# Recognising a Lysine-Bordered Sheet on a HIRAN Domain

A surface that sets aromatic and aliphatic side chains among lysines poses a chemical problem: a partner must cover the nonpolar groups without stranding nearby charges and backbone amides away from water. The target here, a HIRAN domain-containing protein from Methanobacteriaceae, presents such a site across its strands and adjoining loops. The binder is a 63-residue miniprotein that meets it with two helices and their connecting loop. All structures and effects on binding described here are computed rather than measured.

Target sequence: MKEKGIYFTVNGVNHFHGIKVFKINSLMKLVKEPENNYDDEAIRVELRYAGPSGYVANSVKTVAKGSYSAGRLYDKILDVDYAKVKFIIGDAIIAKVLTNDEVDQEKSNPDSDINYI

Starting binder: SEEEKKEIFEKSMDALHKWSDDIITKMPDPKISGATPEEVQKTFDLLDKIEDVFMKILKRALQ

Predicted starting complex, target first:
């Protein structure tokens, strides 16, 4: 039985650098924020050069169909985990969580952004 | 040249991403109606696999 990809939506980008810092296949770091006063399921998105750049979407108005909300994603990732941007459709940013093997492969590559974010 | 290979690679990946975007926008609107969440997720998986295979073939052709 093959595993499905785990996809999520990035939002809140206008509080940081806007959508322009996101490119297809860009690596991003996911950092849980349990101390967040507005959402104890908050997951911050960070990029290599831009740093903090958005959040995993967690409302019915912002989570794209076929993607996980932050609440559904929370128990499926580590406190710090990684993903890649896969689709940018209008103002929707869809990303895919890396598997543990994919993370290990990225870390073994000295040119990978994972070694710098 | 290596510069020409890099340019061809980038143009080819851009074309693939535009094609992928066309497919997603022609599906039933994922936010309102049409495809189920599972059908949309399967489409994401299919497009991701196509990109992976395309990139591997393209890199081999440009060696």
């Amino acid at each position: 039985m093959k595993e499905k990809g785990i996809y999520f939506t990035v939002n809140g980008v206008n509080h940081f650098h806007g959508i322009k810092v996101f490119k297809i296949n860009s690596l991003m770091k996911l950092v849980k924020e349990p101390e967040n006063n507005y959402d104890d399921e908050a997951i911050r998105v960070e990029l290599r050069y831009a740093g903090p750049s958005g959040y995993v979407a967690n409302s019915v108005k912002t989570v794209a169909k076929g993607s996980y909300s932050a609440g559904r994603l929370y128990d499926k990732i580590l406190d710090v985990d990684y993903a890649k941007v896969k689709f940018i459709i209008g103002d929707a940013i869809i990303a895919k969580v890396l598997t543990n093997d994919e993370v290990d492969q990225e870390k073994s590559n000295p040119d990978s952004d994972i070694n710098y974010i | 040249s290596e510069e020409e290979k890099k340019e061809i690679f980038e143009k080819s990946m851009d074309a693939l991403h535009k094609w992928s975007d066309d497919i997603i926008t022609k599906m039933p609107d994922p936010k309102i109606s049409g495809a189920t969440p599972e059908e949309v997720q399967k489409t994401f998986d299919l497009l991701d696999k196509i990109e992976d295979v395309f990139m591997k073939i393209l890199k081999r052709a440009l060696q």

The target's strands display Tyr7, Phe87, Ile89 and Ile94, along with Lys86 and Lys96, while its loops contribute Lys4, Gly5, Lys65 and Gly66. Each step mutates the binder and compares the result with the reference, the best design so far, which is initially the starting binder.

## 1. p.Ala35Val + p.Leu47Gln

This pair is predicted to diminish binding sharply. In the reference, the backbone of binder loop residue Ala35 hydrogen-bonds to target Lys65, and Leu47 in helix 2 rests on target Phe87. Glutamine puts a polar amide at a nonpolar contact, a plausible cost, but the variant cannot be placed reliably and the mutations are not separated. Neither is kept.

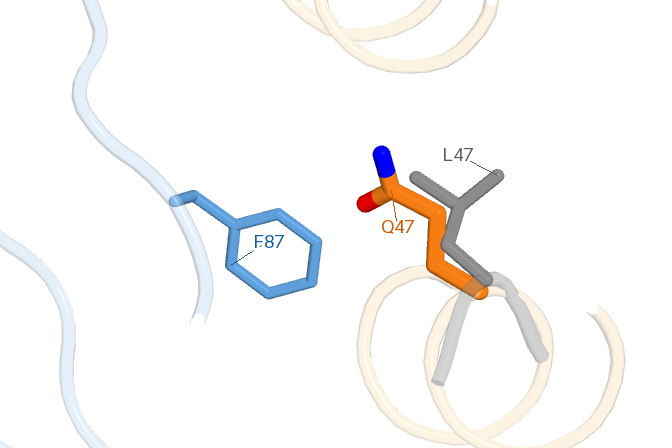
The p.Leu47Gln mutation beside target Phe87, overlaid on the reference pose, with the old side chain gray, the new one orange and target residues blue. Only one of the repeated predictions is pictured each time, with dashes for its possible hydrogen bonds; only those that persist from model to model count as bonds in the text.

## 2. p.Ala35Asp

The predicted effect of p.Ala35Asp is neutral. The binder's loop gives up its backbone hydrogen bond to target Lys65, and the aspartate finds no lasting partner. That bond therefore appears dispensable here. The reference stands.

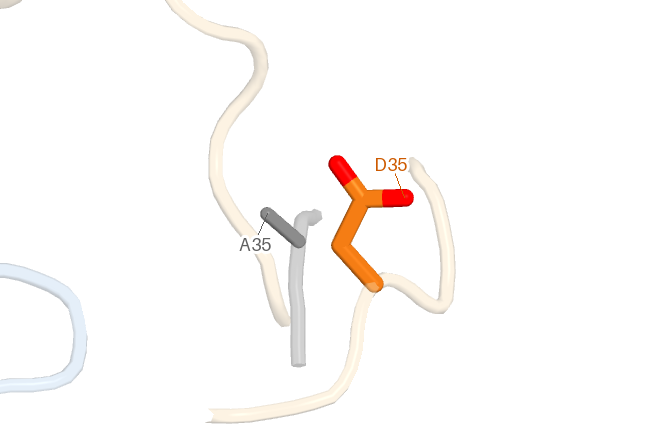
The p.Ala35Asp mutation, with the old binder overlaid on the new pose and no target residue near enough to draw.

## 3. p.Ser20Ala + p.Asp45Glu

With these mutations the design ranks worse and is set aside. Binder Ser20, in helix 1, only grazes target Phe87, whereas Asp45 in helix 2 lies against target Tyr7 and hydrogen-bonds to both it and the Gly5 backbone. Glutamate preserves the charge but may overreach these partners. The variant's pose is uncertain, so this remains an inference.

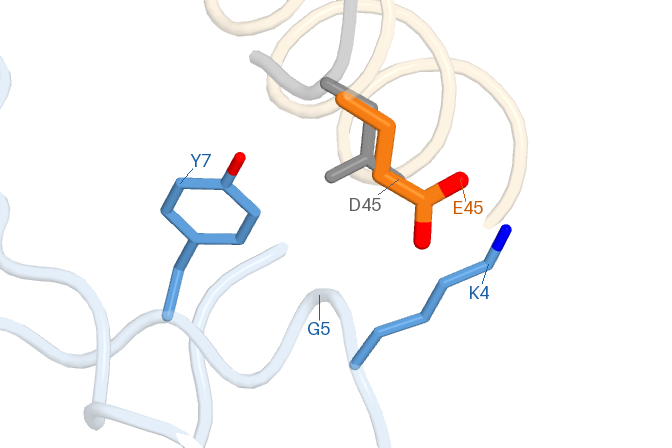
The p.Asp45Glu mutation with target Lys4, Gly5 and Tyr7.

## 4. p.Ser20Asn + p.Phe44Leu

This variant is predicted to bind far worse. Binder Phe44, in helix 2, nestles among target Tyr7, Gly66, Phe87 and Ile94, with its backbone hydrogen-bonded to Tyr7. Branched leucine may fit that space poorly, although the larger asparagine at binder position 20 could also interfere. No dependable pose emerges, and the reference is unchanged.

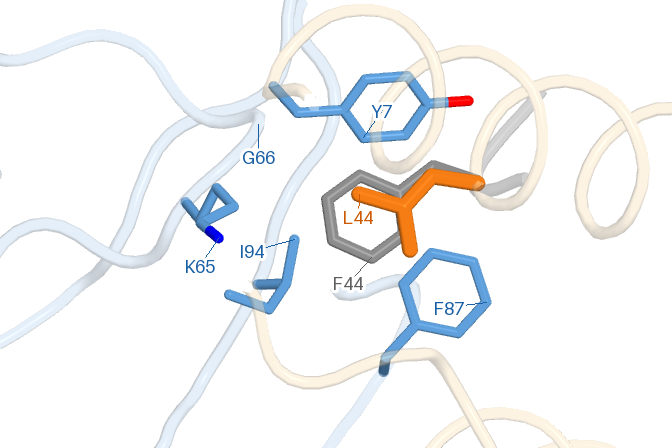
The p.Phe44Leu mutation overlaid on the reference pose, among target Tyr7, Lys65, Gly66, Phe87 and Ile94.

## 5. p.Asp48Pro + p.Glu51Asn

The modelled interface deteriorates greatly with this pair, which is dropped. In the reference, binder Asp48 forms salt bridges with target Lys86 and Lys96, while binder Glu51 pairs with target Lys86 and hydrogen-bonds to Asn25. The mutations remove both charges, and proline, lacking an amide hydrogen, may distort helix 2. Either effect could explain why the variant has no reliable placement.

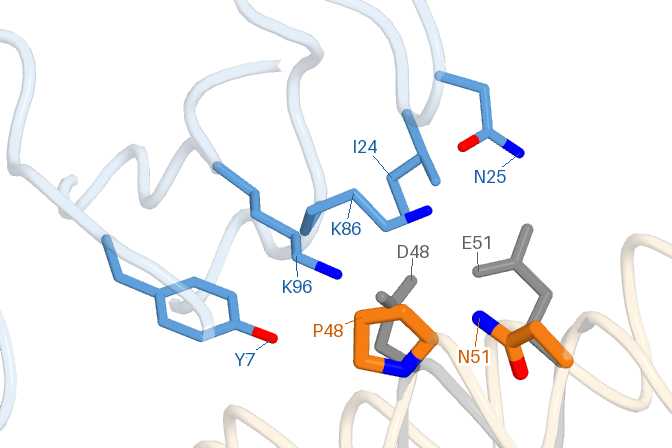
The p.Asp48Pro + p.Glu51Asn variant overlaid on the reference pose, with target Tyr7, Ile24, Asn25, Lys86 and Lys96.

## 6. p.Ile24Leu + p.Gln41His

This pair is predicted to boost binding greatly and becomes the reference. In helix 1, Leu24 covers target Phe87 and Ile89 as isoleucine does. In helix 2, His41 retains glutamine's contact with target Lys4 and its hydrogen bond to the Gly5 backbone, and adds packing against target Tyr7 and Gly66. Binder Glu38 loses its salt bridge to target Lys4. A flat imidazole can both pack and hydrogen-bond, which may suit this edge of the site, but the gain belongs to the pair.

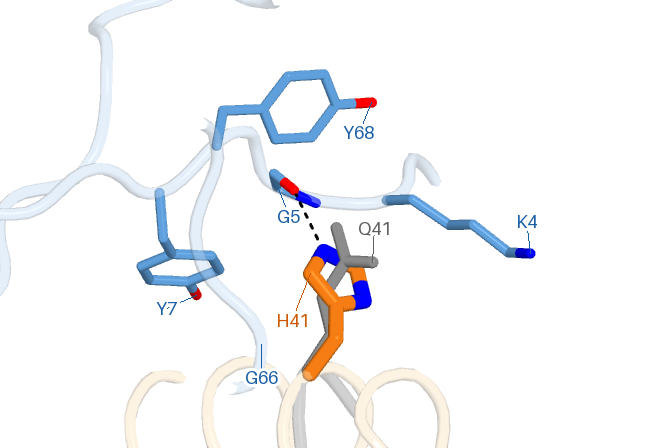
The p.Gln41His mutation with target Lys4, Gly5, Tyr7, Gly66 and Tyr68.

## 7. p.Asp21Ala + p.Phe44Met

With these mutations the design ranks better, and both are carried forward. Binder Asp21, in helix 1, only skims target Ile88, Ile89 and Gly90; alanine settles against Ile89, and binder Ser20 now meets target Phe87. Binder Met44 keeps phenylalanine's packing partners and makes a backbone hydrogen bond to target Tyr7 that the step 6 design lacks. Removing a charge beside nonpolar residues may help, as may the flexibility of methionine, but their shares are unknown.

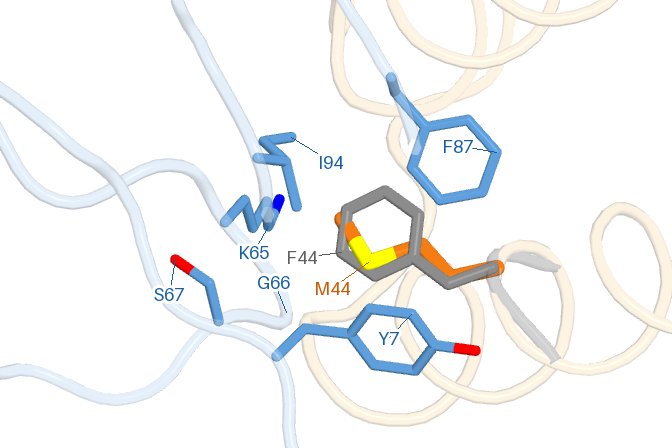
The p.Phe44Met mutation among target Tyr7, Lys65, Gly66, Ser67, Phe87 and Ile94.

## 8. p.Leu24Lys + p.Met44Val

The predicted effect of this combination is strongly negative. Binder Leu24 and Met44 both cover the nonpolar patch around target Phe87. Lysine would bring charge to that patch, and short, β-branched valine would have less reach and favor a helix less. Without a trustworthy pose, both explanations are tentative. The reference stays.

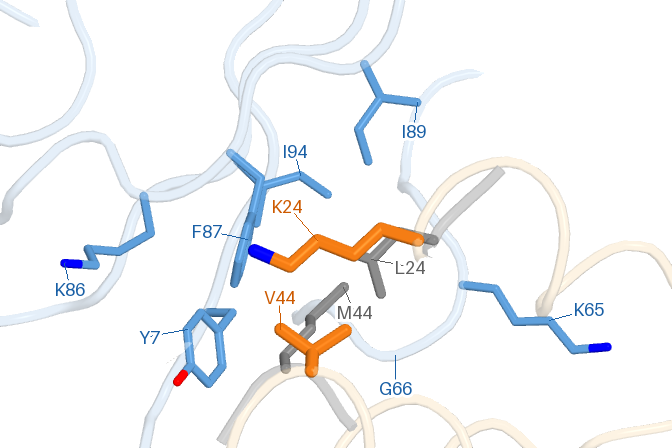
The p.Leu24Lys + p.Met44Val variant overlaid on the reference pose, with target Tyr7, Lys65, Gly66, Lys86, Phe87, Ile89 and Ile94.

## 9. p.Leu47Ala

The p.Leu47Ala variant is predicted to bind worse, so leucine remains. Alanine still touches target Phe87, but a methyl group presumably shields less of the ring. A contact can persist while burying less surface.

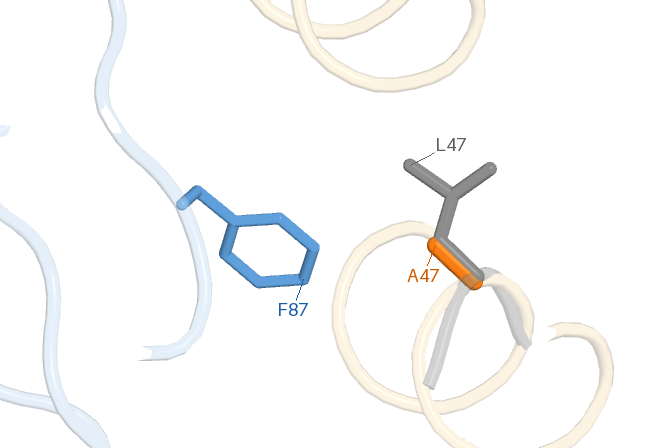
The p.Leu47Ala mutation beside target Phe87.

## 10. p.His41Gln

The reversion p.His41Gln ranks about level with the reference, which keeps histidine. Glutamine loses the contact with target Tyr7 but maintains those with Lys4 and Gly66, along with the hydrogen bond to the Gly5 backbone. In this background the ring seems unnecessary, which cautions against crediting step 6 to histidine alone.

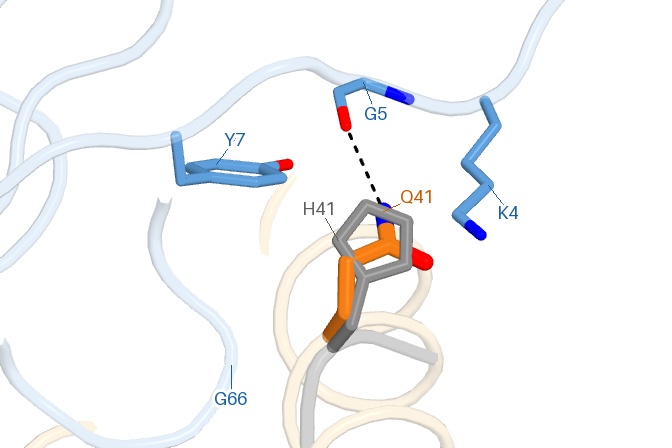
The p.His41Gln mutation with target Lys4, Gly5, Tyr7 and Gly66.

## 11. p.Pro37Tyr + p.Asp45Ser

These mutations are predicted to diminish binding and are not retained. Early in helix 2, Pro37 leans on target Lys65; tyrosine extends this packing to target Gly66 and Ser67 and hydrogen-bonds to Arg72 and the Ser67 backbone. Binder Ser45, however, scarcely reaches target Tyr7 and loses aspartate's hydrogen bonds. Target Tyr7 gains a bond from binder Asp48 but loses its bond to the binder's Met44 backbone. The losses around position 45 plausibly outweigh the additions, consistent with step 3.

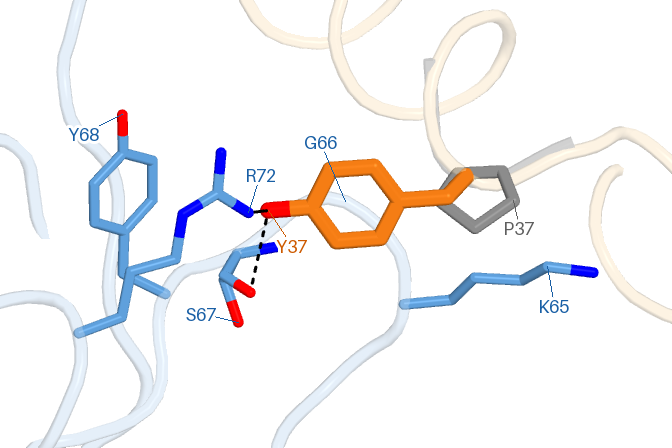
The p.Pro37Tyr mutation with target Lys65, Gly66, Ser67, Tyr68 and Arg72.

## 12. p.Pro28Gln

The modelled interface improves with p.Pro28Gln, which joins the reference. At the end of helix 1, proline touches only target Lys65. Glutamine also lies against target Ala64 and Ile89 and hydrogen-bonds to the Lys65 backbone. Its length and terminal amide probably suit this junction of nonpolar strand and exposed loop backbone.

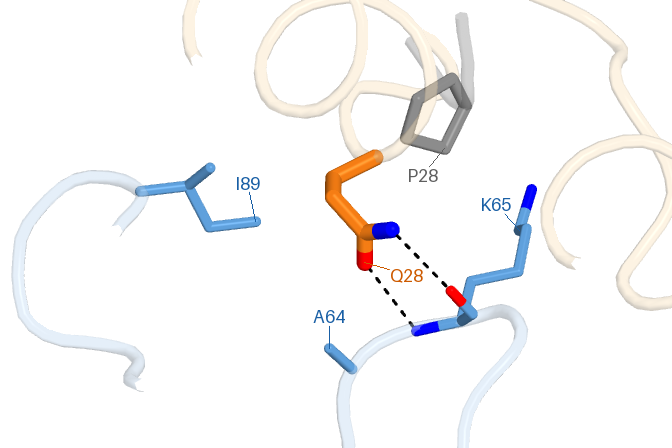
The p.Pro28Gln mutation with target Ala64, Lys65 and Ile89.

## 13. p.Leu24Ile

The reversion p.Leu24Ile leaves predicted binding essentially unchanged, and leucine stays. Both isomers cover target Phe87 and Ile89, suggesting that nonpolar bulk matters more here than branching. Each step 6 mutation has now been reversed singly, in a later background, without clear cost, so the contacts leave that large gain unexplained.

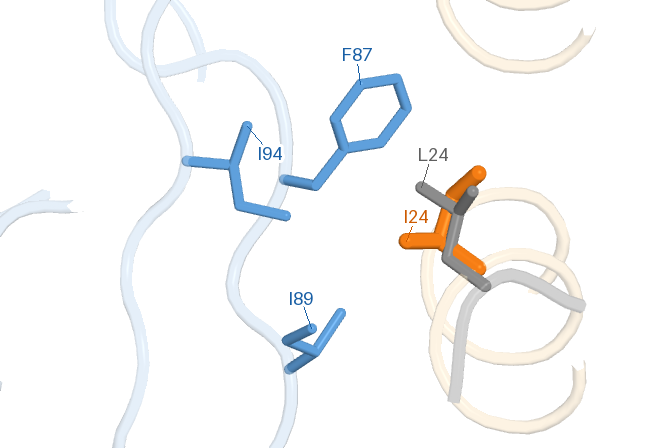
The p.Leu24Ile mutation with target Phe87, Ile89 and Ile94.

## 14. p.Leu24Trp + p.Asp48Tyr

This doubly aromatic variant ranks far worse and is discarded. Binder Trp24 adds target Ala64 and Ile94 to leucine's partners, and binder Ala21 gains contact with target Ile89. Meanwhile binder Gln28, His41 and Met44 lose touch with target Ile89, Gly66 and Ile94, respectively, as though the indole crowds the interface. Binder Tyr48 lies along target Lys86 and Lys96 and hydrogen-bonds to Glu102, but forfeits the salt bridges. Crowding, lost charge pairing or both may be responsible.

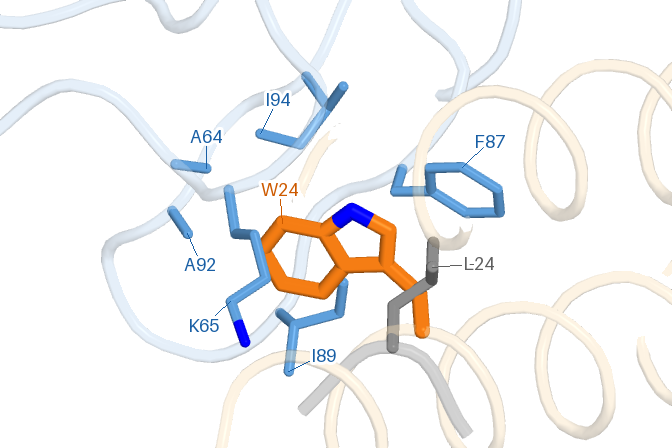
The p.Leu24Trp mutation among target Ala64, Lys65, Phe87, Ile89, Ala92 and Ile94.

## 15. p.Met27Trp + p.Met44Ser

The design bearing this pair is predicted to bind far worse, and the reference holds. Binder Met27, in helix 1, merely brushes target Lys65, whereas binder Met44 occupies the nonpolar center. Serine would probably leave that center underfilled, though the pose is unresolved and the bulky tryptophan may contribute.

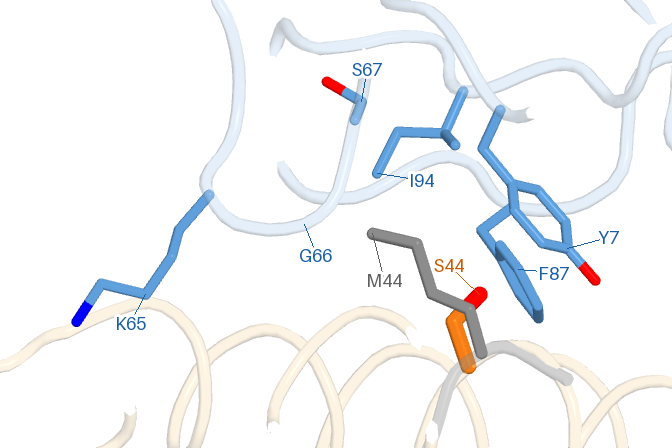
The p.Met44Ser mutation overlaid on the reference pose, among target Tyr7, Lys65, Gly66, Ser67, Phe87 and Ile94.

## 16. p.Met44His

On its own, p.Met44His has a strongly negative predicted effect, so methionine is retained. The variant has no credible docked arrangement, and this time position 44 alone is responsible. Because the space between target Tyr7, Phe87 and Ile94 accommodates phenylalanine, histidine's polarity is a likelier cause than its ring shape.

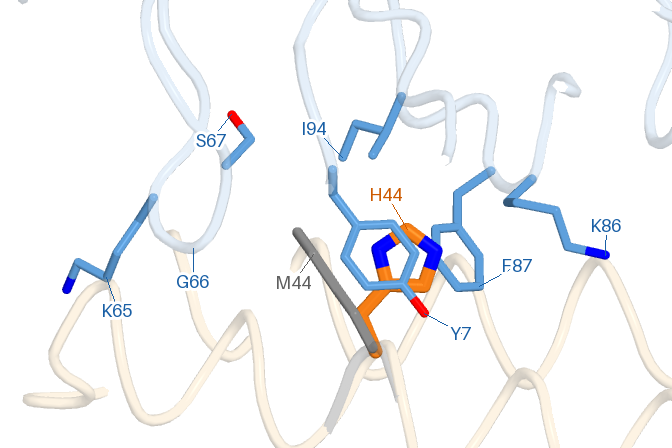
The p.Met44His mutation overlaid on the reference pose, among target Tyr7, Lys65, Gly66, Ser67, Lys86, Phe87 and Ile94.

## 17. p.Lys49Glu

The charge reversal p.Lys49Glu ranks about the same and is not adopted. Binder Lys49, in helix 2, sits near the like charge of target Lys2. Glutamate removes that apparent repulsion but forms no stable contact. Water probably screens these flexible side chains enough to make their proximity inexpensive.

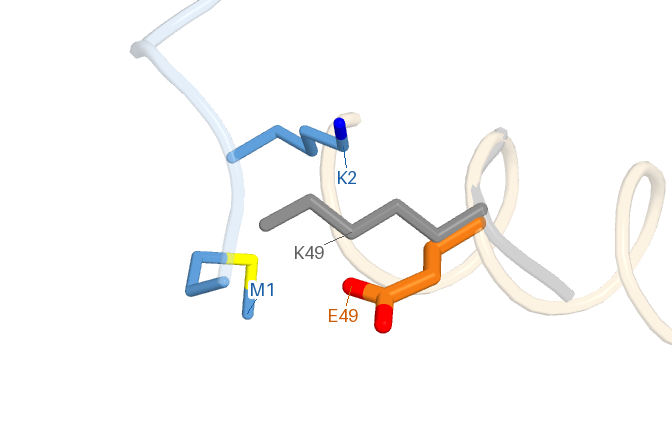
The p.Lys49Glu mutation with target Met1 and Lys2.

## 18. p.Pro37Ala + p.His41Arg

Together these mutations have a neutral predicted effect, leaving the reference in place. Binder Ala37 makes only glancing contact with target Lys65 and Gly66. Binder Arg41 preserves histidine's packing and its hydrogen bond to the target Gly5 backbone, despite bringing positive charge near target Lys4. Glutamine, histidine and arginine all make that bond, which may explain the tolerance.

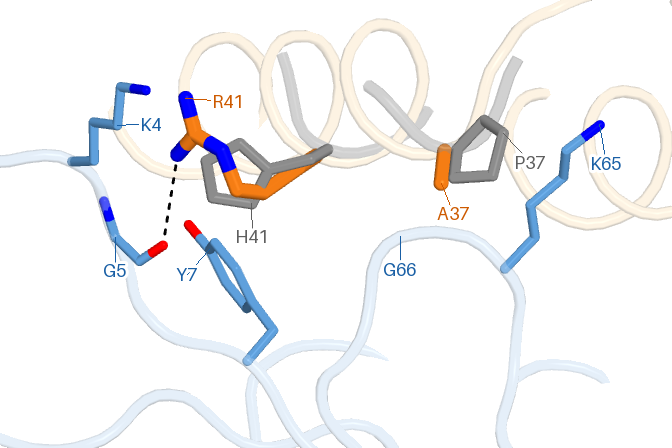
The p.Pro37Ala + p.His41Arg mutations with target Lys4, Gly5, Tyr7, Lys65 and Gly66.

## 19. p.Asp14Glu + p.Lys49Glu

This variant is predicted to bind about as well as the reference, which is kept. Position 14 in helix 1 has no persistent target partner with either acid. Binder Glu49 only just reaches target Lys2, while binder Asp52 gains a salt bridge to it. As in step 17, charge changes at this rim appear to count for little.

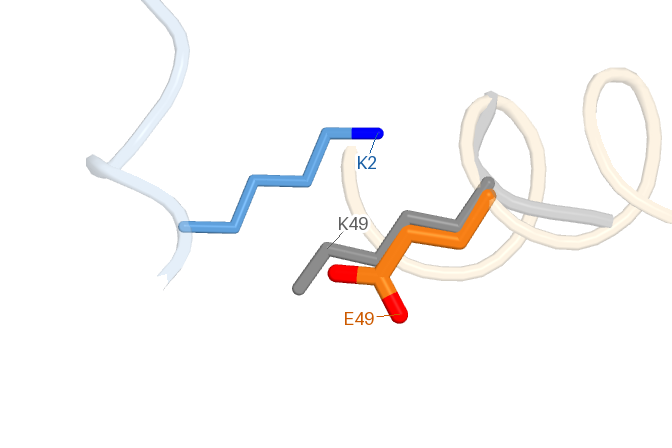
The p.Lys49Glu mutation beside target Lys2.

## The resulting design and what the site favors

The best design is the reference established in step 12. It carries p.Asp21Ala + p.Ile24Leu + p.Pro28Gln + p.Gln41His + p.Phe44Met and is predicted to bind far better than the start, with a confidently modelled interface.

Final binder: SEEEKKEIFEKSMDALHKWSADILTKMQDPKISGATPEEVHKTMDLLDKIEDVFMKILKRALQ

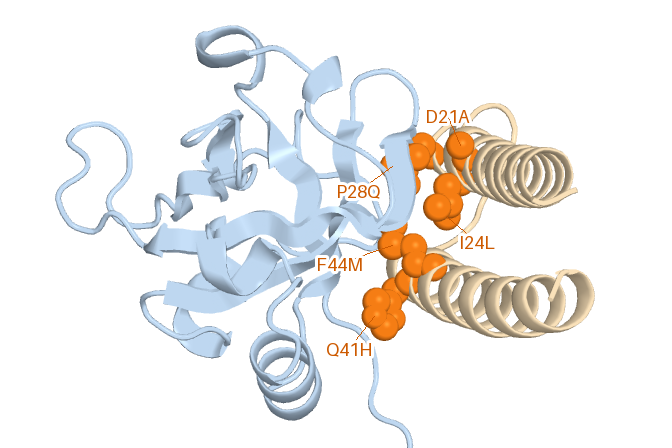
The whole final complex, with the target pale blue, the binder pale orange and side chains that differ from the start as orange spheres.

The predictions favor a fitted nonpolar center: methionine at binder position 44, where phenylalanine is also accommodated, leucine or isoleucine at 24, and leucine rather than alanine at 47. Together these cover target Tyr7, Phe87, Ile89 and Ile94. Alanine at binder position 21 is supported only in combination with Met44.

Around that center, they favor side chains that hydrogen-bond to the target's loop backbone. Binder Gln28, which reaches target Lys65, provides the only isolated gain, while position 41 reaches target Gly5 with histidine, glutamine or arginine. On the evidence of paired mutations, they also favor keeping binder Asp45 against target Gly5 and Tyr7, and binder Asp48 and Glu51 facing the region of target Lys86 and Lys96.

The clearest thing to avoid is histidine at binder position 44. Combinations that put leucine, valine or serine there, lysine or tryptophan at 24, glutamate or serine at 45, glutamine at 47, or proline or tyrosine at 48 are also disfavored. Adjusting charges near target Lys2 brings no clear predicted benefit.